Student: What surface does the binder cover? The target is a UPF0506 domain-containing protein from Strongyloides: MITLFLLASITIVNSKRYCGSQLKNFVAKTCGFAGEPTPCLKNNAENDLDELCCKNSCTINDVKRECCWTKSCLDRCYPGKKYNSGQVW
The starting antibody Fv is: VH: QVQLQQPGAELVRPGASVKLSCKASGYDFNYDKMNWFKQRPDQGLEWIGRIWLLYDLIHYNQKFKDKAILTVDRSSSTAYMQLSSLTSEDSAVYYCTREYYDEDTDSGLEYWGQGTSVTVSS VL: DVVMTQTPLSLPVSLGDQASISCRSSQTVETFLGSIYLHWYLQKPGQSPKLLIYKVSNRASGVPDRFSGSGSGTDFTLKISRVEAEDLGVYFCSQDFLGDITFGGGTKLEIK

A model of the two together, with the target as the first chain:
């Protein structure tokens, strides 16, 4: 119960630093779609995620914001697959 | 429409400091990034640093970390850059730019202020 | 730091000519998903820079189709198929690979 009263540590517990291959793997796991070998992200997501996650620390929700499962994104990322729209964060 | 308003000119003495302003309108100031650039006529554009307002993250070009301090006033949607210990090497035009970000498109640095011409002279 | 090298420094042309501007990066600027954050800007006299091309080949809003970008690896090219008077000024390439921004030295497009 003492740890529940350390509100400042909640953010620290939920965030971690991810760089290079660790960031790639975290993004692939978090934003993976339909067994595709690469995730579909918003257009500037790689720069934003490096800044947020590698140069700083981030949570899974920060990465989820950069996943893009709209029909327009899926058509761009996976041409010819004709996926329907998916989850959007 | 996005607008970034900068004062046109500043005349300052060597060794002094100057605080340059960039007043933003027409977008969500508290979500986006604001970048600052230095341009001298013979040296092109140099990136000074960026503030990402959504996360309160500031990143400086290492060359400028002891020269520039980036701040914001969220209530007035104004970004500031303070330049310290001014020398003639600091005489330049300084631009603020909004780094635009959209889930389906990336326009790079589409929105620039008109620039502030800083002249350091005795 | 990624150094961007532009050639030529000055490009005199006649109106209606094709123009070609080269930009070389000191290292590969391709991300883990294969995006290349390489952009082109035009700065006309007395104005701030204006975005022309983003991510190698995508035209910014309102940019005429006579502007095209291409390239891969470390070598990138901006082409203007038919130069018009409003195209005169200084062209810059830039990169923001992993968020650190650098610009080339510029290429001045001017009338012969």
């Amino acid at each position: 119960m003492i740890t529940l009263f350390l509100l400042a540590s909640i953010t620290i517990v939920n965030s971690k630093r991810y760089c290079g291959s660790q960031l790639k793997n975290f993004v692939a796991k978090t934003c993976g779609f339909a067994g595709e070998p690469t995730p579909c992200l918003k257009n500037n997501a790689e720069n934003d995620l490096d800044e947020l996650c590698c140069k700083n620390s981030c949570t899974i929700n920060d990465v989820k914001r950069e996943c893009c499962w709209t029909k327009s994104c899926l058509d761009r990322c996976y041409p010819g697959k004709k996926y329907n729209s998916g989850q959007v964060w | 429409q996005v607008q970034l308003q900068q004062p046109g000119a500043e005349l300052v003495r060597p060794g002094a400091s100057v605080k340059l302003s960039c007043k933003a309108s027409g977008y969500d100031f508290n979500y986006d990034k604001m970048n600052w650039f230095k341009q001298r006529p013979d040296q092109g554009l140099e990136w000074i640093g960026r503030i990402w307002l959504l996360y309160d993250l500031i990143h400086y070009n290492q060359k400028f970390k002891d020269k520039a301090i980036l701040t914001v006033d969220r209530s007035s949607s104004t970004a500031y850059m303070q330049l310290s210990s001014l020398t003639s090497e600091d005489s330049a035009v300084y631009y603020c730019t909004r780094e635009y970000y959209d889930e389906d498109t990336d326009s790079g640095l589409e929105y620039w202020g008109q620039g502030t011409s800083v002249t350091v002279s005795s | 730091d990624v150094v961007m090298t532009q050639t030529p420094l000055s490009l005199p042309v006649s109106l209606g000519d094709q123009a070609s501007i080269s930009c070389r990066s000191s290292q590969t600027v391709e991300t883990f998903l294969g995006s290349i954050y390489l952009h082109w800007y035009l700065q006309k006299p007395g104005q701030s820079p204006k975005l022309l091309i983003y991510k190698v080949s995508n035209r910014a809003s309102g940019v005429p189709d006579r502007f095209s970008g291409s390239g891969s690896g470390t070598d990138f090219t901006l082409k203007i198929s038919r130069v018009e008077a409003e195209d005169l000024g200084v062209y810059f390439c830039s990169q923001d690979f992993l968020g650190d921004i650098t610009f080339g030295g510029g290429t001045k497009l001017e009338i012969k």

Tutor: It covers an acidic helical stretch, Glu46 to Glu51, plus neighboring loops and helices. H: and L: mark the binder's heavy and light chains, each numbered sequentially; unprefixed residues are the target's. Every structure and binding outcome here is computed, not measured.

Student: Would L:L33H + L:D100N be a predicted upgrade?

Tutor: No, a large downgrade, with no reliable pose. At the start, L:Leu33 rests against Pro39, Leu41 and Glu46, and L:Asp100 pairs with Lys55. Losing that charge pair or making the packing residue polar could be responsible.

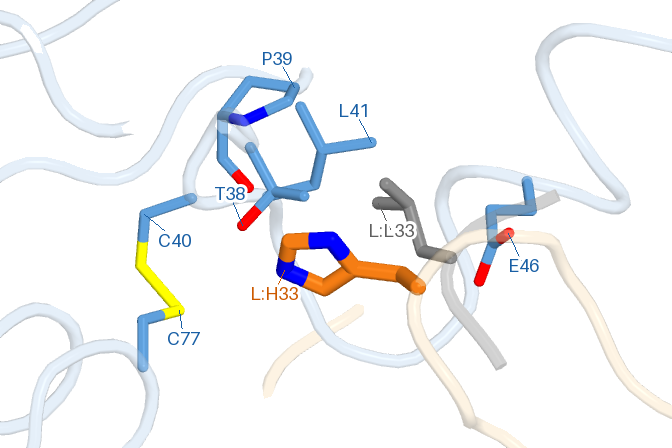
L:L33H is overlaid on the starting pose near Pro39, Leu41 and Glu46, with old side chain gray, new orange and target blue. In every panel, a dashed line is a polar contact in that particular model; the text goes by what most predictions agree on, which may be fewer bonds.

Student: Should H:E103D + L:Y37F raise or lower binding?

Tutor: Raise it, by prediction, so this becomes the baseline. The shorter H:Asp103 moves from Lys42 to Cys68 and Cys73. L:Phe37 gives up tyrosine's hydrogen bond to the Asn43 backbone but keeps Asn44 and Asn47 and adds Glu46, suggesting the ring matters more than the hydroxyl.

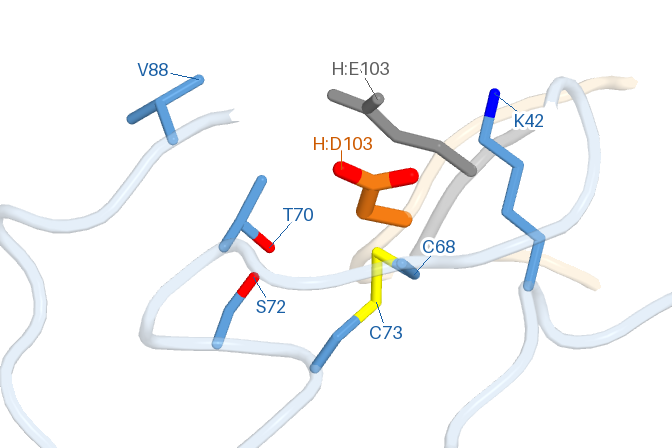
H:E103D appears with Lys42, Cys68 and Cys73.

Student: True or false: H:Y55D + L:T31E weakens predicted binding.

Tutor: True, severely; no dependable pose emerges. H:Tyr55 covers Leu52 and hydrogen-bonds to Asp62 and Arg65, while L:Thr31 bonds to Glu46. Both mutations put acid beside acid, which probably repels.

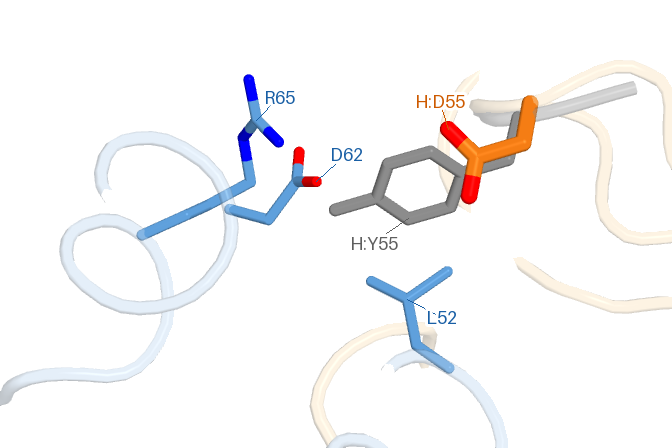
H:Y55D is overlaid on the baseline pose by Leu52, Asp62 and Arg65.

Student: Is H:Y55R + H:L57V predicted to be better, worse or the same?

Tutor: Much worse, with uncertain docking. Arginine might suit Asp62, but it replaces the ring on Leu52 and brings positive charge near Arg65. Valine may fall short of Asn56, which H:Leu57 touches.

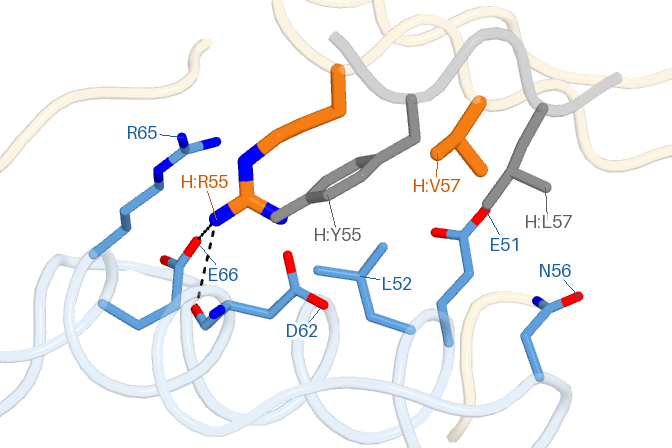
H:Y55R + H:L57V appears with Leu52, Asn56, Asp62 and Arg65.

Student: Does computed binding rise after L:F32E + L:K55T?

Tutor: No, it falls sharply, leaving no trustworthy pose. L:Phe32 lies on Leu23, Lys24, Val27, Glu46 and Leu49, a partly greasy patch ill suited to glutamate. Threonine may also miss the Asn43 backbone that L:Lys55 reaches.

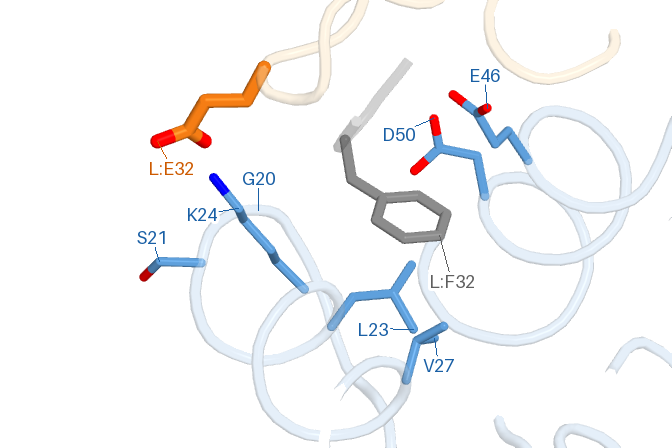
L:F32E is overlaid on the baseline pose near Leu23, Lys24 and Val27.

Student: Suppose we swap in H:E99R + H:D104E. An upgrade?

Tutor: Yes, a predicted upgrade, and the new baseline. H:Glu99 sat beside the like-charged Asp48; arginine forms a salt bridge there and touches Asn44. H:Glu104 keeps the hydrogen bond to Ser72 and adds packing. Relieving repulsion is a plausible cause, though neither mutation is tested alone.

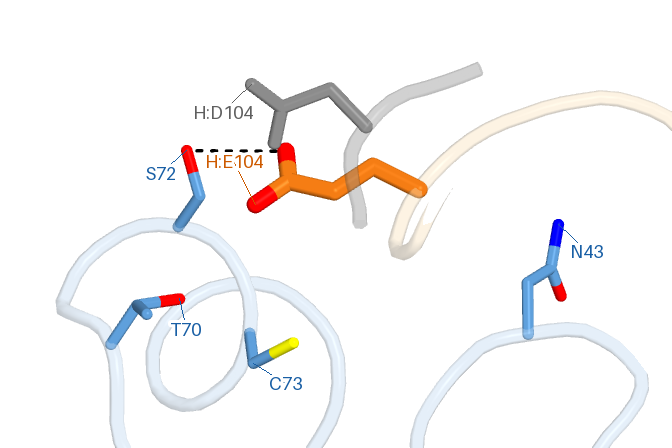
H:D104E appears with Thr70, Ser72 and Cys73.

Student: Which way should L:S35E + L:L98I move binding?

Tutor: Far down, in the model. L:Ser35's hydrogen bond to Glu46 becomes an encounter between like charges. L:Ile98 loses leucine's hold on Asp50, Cys54 and Lys55, and L:Asp100's salt bridge disappears too.

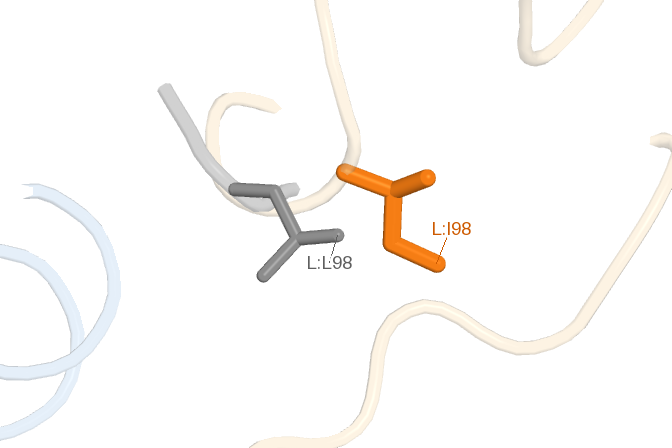
L:L98I is shown with the old binder overlaid on the new pose.

Student: True or false: L:S35Y + L:G99V is expected to bind less well.

Tutor: True, by a wide margin, and the pose is unresolved. Both enlarge small residues, L:Ser35 bonded to Glu46 and L:Gly99 grazing Glu51, so crowding is possible.

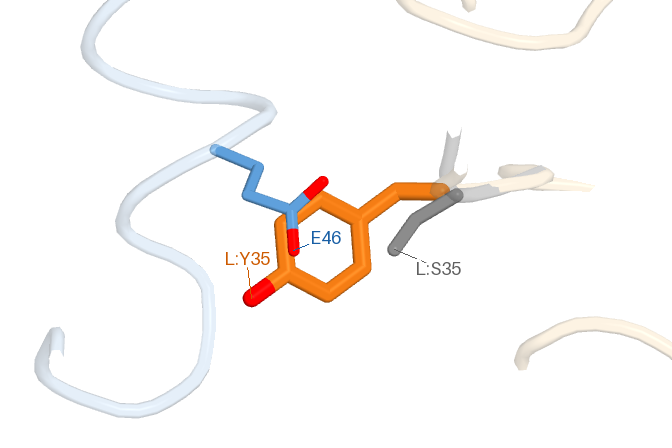
L:S35Y is overlaid on the baseline pose beside Glu46.

Student: How does H:T105I + L:F32P compare?

Tutor: It is predicted to be worse. H:Ile105 retains threonine's backbone bond to Asn43. L:Pro32 keeps only Lys24 from phenylalanine's broad patch and loses the backbone bond to Asp50, making it the likelier cause.

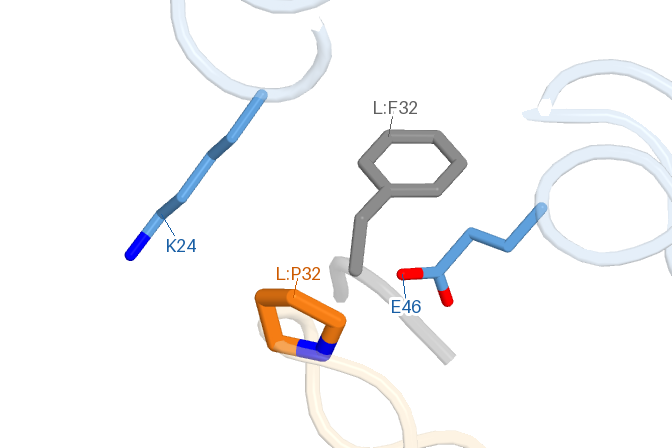
L:F32P appears with Lys24 and Glu46, the old binder overlaid on the new pose.

Student: Does predicted binding rise with H:S107T + L:E30H?

Tutor: No, it stays about flat, so the baseline stands. L:His30 hydrogen-bonds to Asp50, which glutamate only brushed, while H:Thr107 loses serine's faint touch on Asn44. Lost heavy-chain contacts with Lys42, Asn43 and Ser72 may offset the gain.

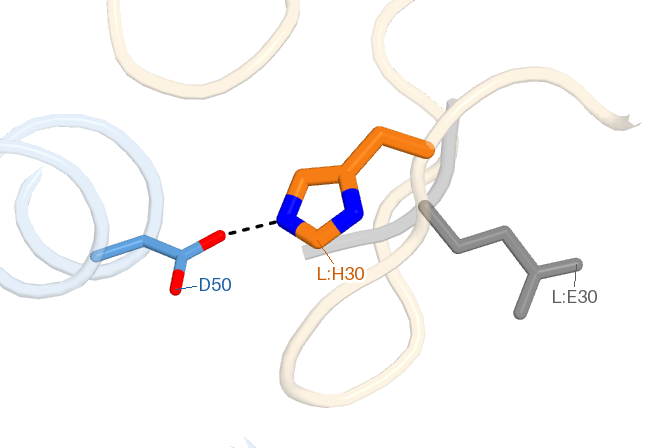
L:E30H appears beside Asp50.

Student: Would H:Y101F + L:F32R be an upgrade?

Tutor: No, a steep predicted downgrade, without a credible pose. H:Tyr101 only skims Lys42 and Glu66, so suspicion falls on putting arginine into L:Phe32's greasy patch beside Lys24.

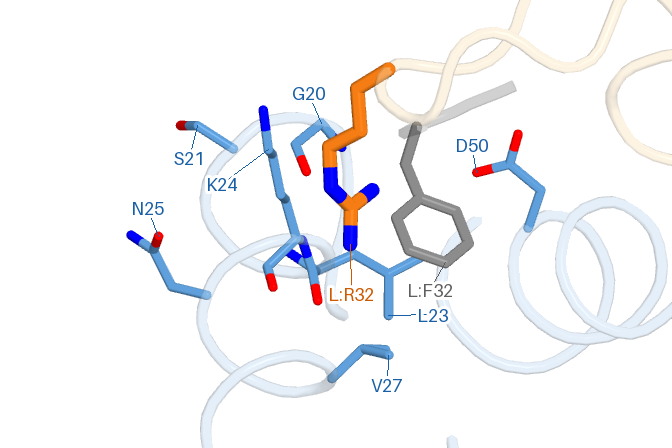
L:F32R is overlaid on the baseline pose near Leu23, Lys24 and Val27.

Student: Is H:G108W + L:L98S expected to raise or lower binding?

Tutor: Raise it, most likely, and it becomes the baseline. Where glycine made no steady contact, H:Trp108 lies against Asn43 and Asn44 and bonds to the Asn43 backbone. L:Ser98 trades leucine's packing on Asp50 and Cys54 for hydrogen bonding to Asp50, still bonding to Lys55. Either could help, even as H:Arg99 loses its salt bridge.

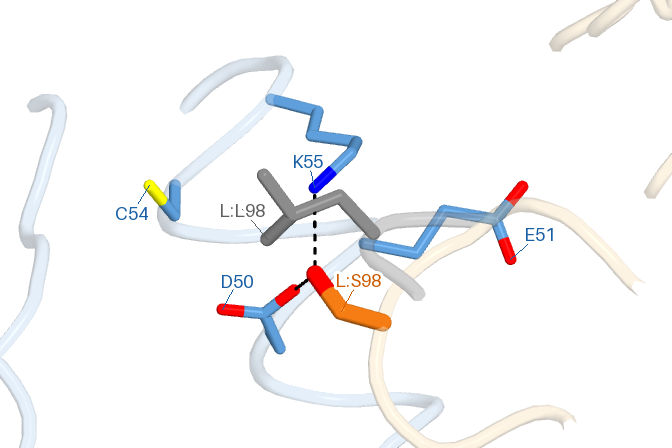
L:L98S appears with Asp50, Cys54 and Lys55.

Student: True or false: L:Y54V + L:S98W lowers computed binding.

Tutor: True. L:Trp98 restores packing on Asp50 and Cys54 but loses the hydrogen bond to Asp50, which may matter more. L:Val54 also drops the framework tyrosine's slight contact with Asn43.

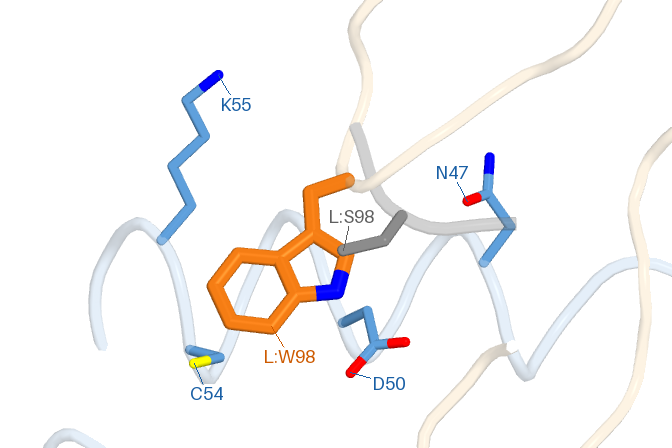
L:S98W appears with Asp50, Cys54 and Lys55.

Student: Is H:K33E + H:Y55L modelled as better, worse or the same?

Tutor: Far worse, with no convincing placement. H:Lys33 bridges Asp48 and Glu51, both of which should repel glutamate. Leucine cannot make H:Tyr55's hydrogen bonds to Asp62 and Arg65.

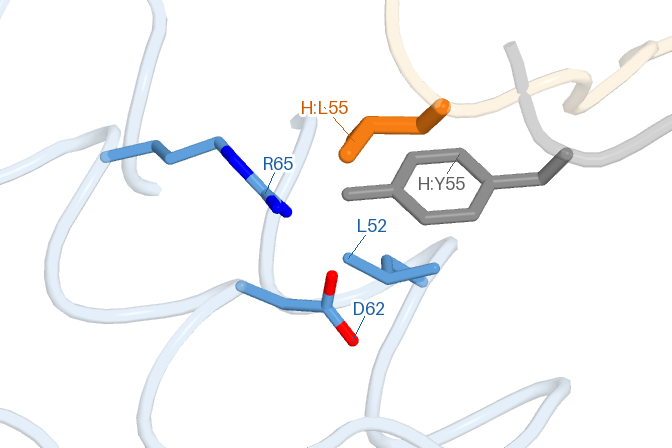
H:Y55L appears with Leu52, Asp62 and Arg65.

Student: Does binding rise after H:H59Y + H:D106E?

Tutor: No, it is predicted to fall. H:Tyr59 packs against Glu51, which histidine scarcely reached, and bonds to Asn56. H:Glu106 keeps the Arg76 salt bridge and adds Asn43, Ser72 and Cys73. L:Ser98 loses its bond to Lys55, but the contacts don't really explain the drop.

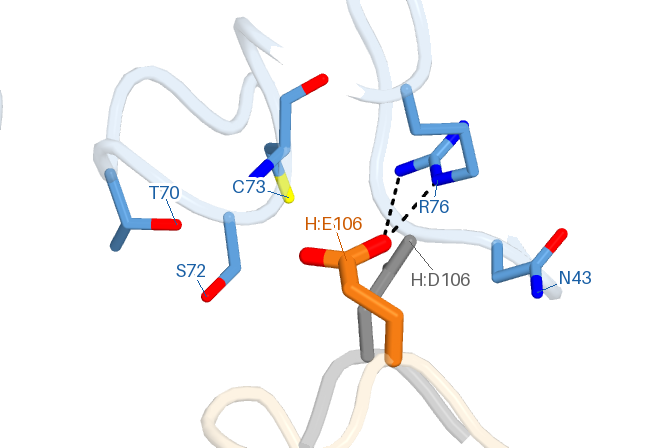
H:D106E appears with Ser72, Cys73 and Arg76.

Student: Suppose we try L:L33F + L:S98G. An upgrade?

Tutor: No, a predicted downgrade. L:Phe33 extends beyond leucine's Lys24 and Glu46 to Val27, Ala28, Pro39 and Leu41, but neighboring L:Phe32 loses Leu49 and Asp50. Glycine bonds to Asn47 and Lys55 through its backbone but loses serine's bond to Asp50.

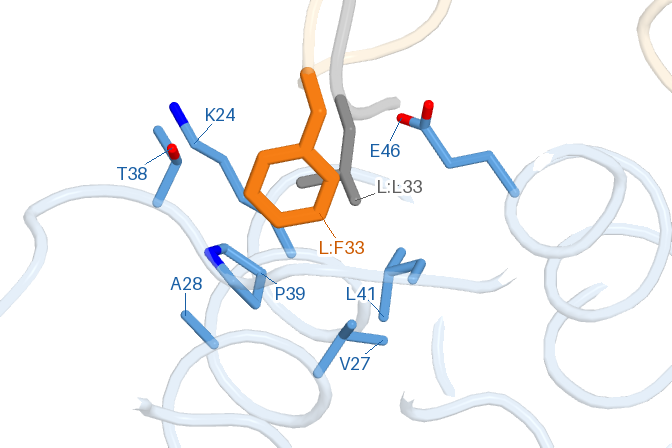
L:L33F appears with Val27, Pro39, Leu41 and Glu46.

Student: Should H:Y55F + L:L33F raise or lower binding?

Tutor: Lower it, the model says. H:Phe55 keeps the packing but loses the hydrogen bonds to Asp62 and Arg65. L:Phe33 again spreads out while L:Phe32 loses contacts, now including Val27, so the two rings may compete.

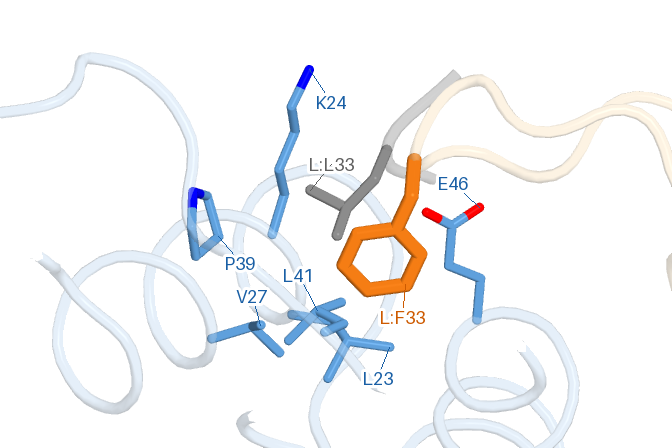
L:L33F appears with Leu23, Lys24, Val27 and Leu41.

Student: True or false: H:L54Q + L:L33S reduces predicted binding.

Tutor: False; it is about the same, and the baseline stays. H:Gln54 loosens leucine's contact with Arg65. L:Ser33 replaces packing on Lys24 and Glu46 with a hydrogen bond to Glu46, suggesting this position needn't be hydrophobic.

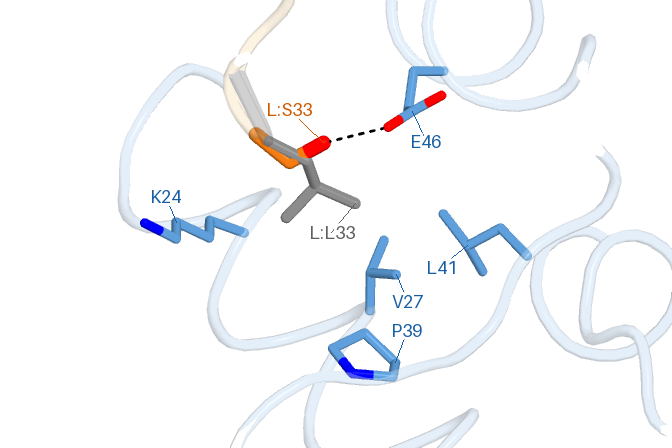
L:L33S appears with Lys24, Leu41 and Glu46.

Student: Which design comes out best?

Tutor: The one carrying H:E99R + H:E103D + H:D104E + H:G108W + L:Y37F + L:L98S, confidently posed and predicted to bind far better than the start: VH: QVQLQQPGAELVRPGASVKLSCKASGYDFNYDKMNWFKQRPDQGLEWIGRIWLLYDLIHYNQKFKDKAILTVDRSSSTAYMQLSSLTSEDSAVYYCTRRYYDDETDSWLEYWGQGTSVTVSS VL: DVVMTQTPLSLPVSLGDQASISCRSSQTVETFLGSIFLHWYLQKPGQSPKLLIYKVSNRASGVPDRFSGSGSGTDFTLKISRVEAEDLGVYFCSQDFSGDITFGGGTKLEIK

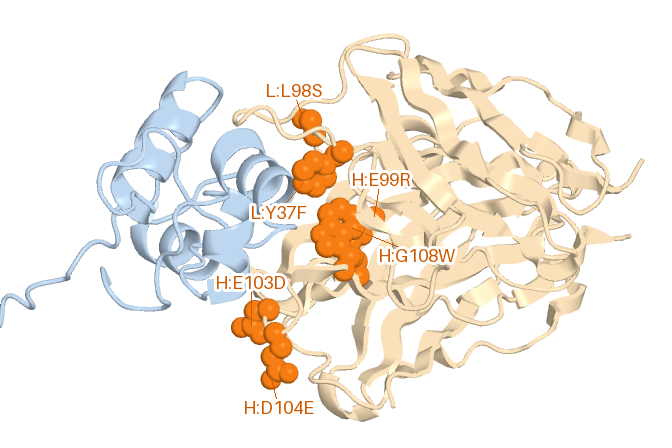
The final complex shows the target pale blue, the binder pale orange and the mutated side chains as orange spheres.

Student: What does this target want from a binder?

Tutor: With the caveat that mutations come in pairs, the predictions favor positive charge facing Asp48 and Glu51, from H:Lys33 and H:Arg50, and H:Asp106 opposite Arg76. They favor aromatic rings: L:Phe32 on the Leu23, Val27 and Leu49 patch, H:Trp52 and H:Tyr55 over Leu52, with the tyrosine hydroxyl reaching Asp62 and Arg65, L:Phe37 by Asn47, and H:Trp108 against Asn43 and Asn44. Small hydroxyl groups suit the acidic helix, with L:Thr31 and L:Ser35 at Glu46 and L:Ser98 at Asp50.

They disfavor new acids facing that helix, replacing L:Phe32 or H:Tyr55, and extra bulk at L:Leu33, L:Ser35 or L:Ser98. More contacts alone do not guarantee better predicted binding.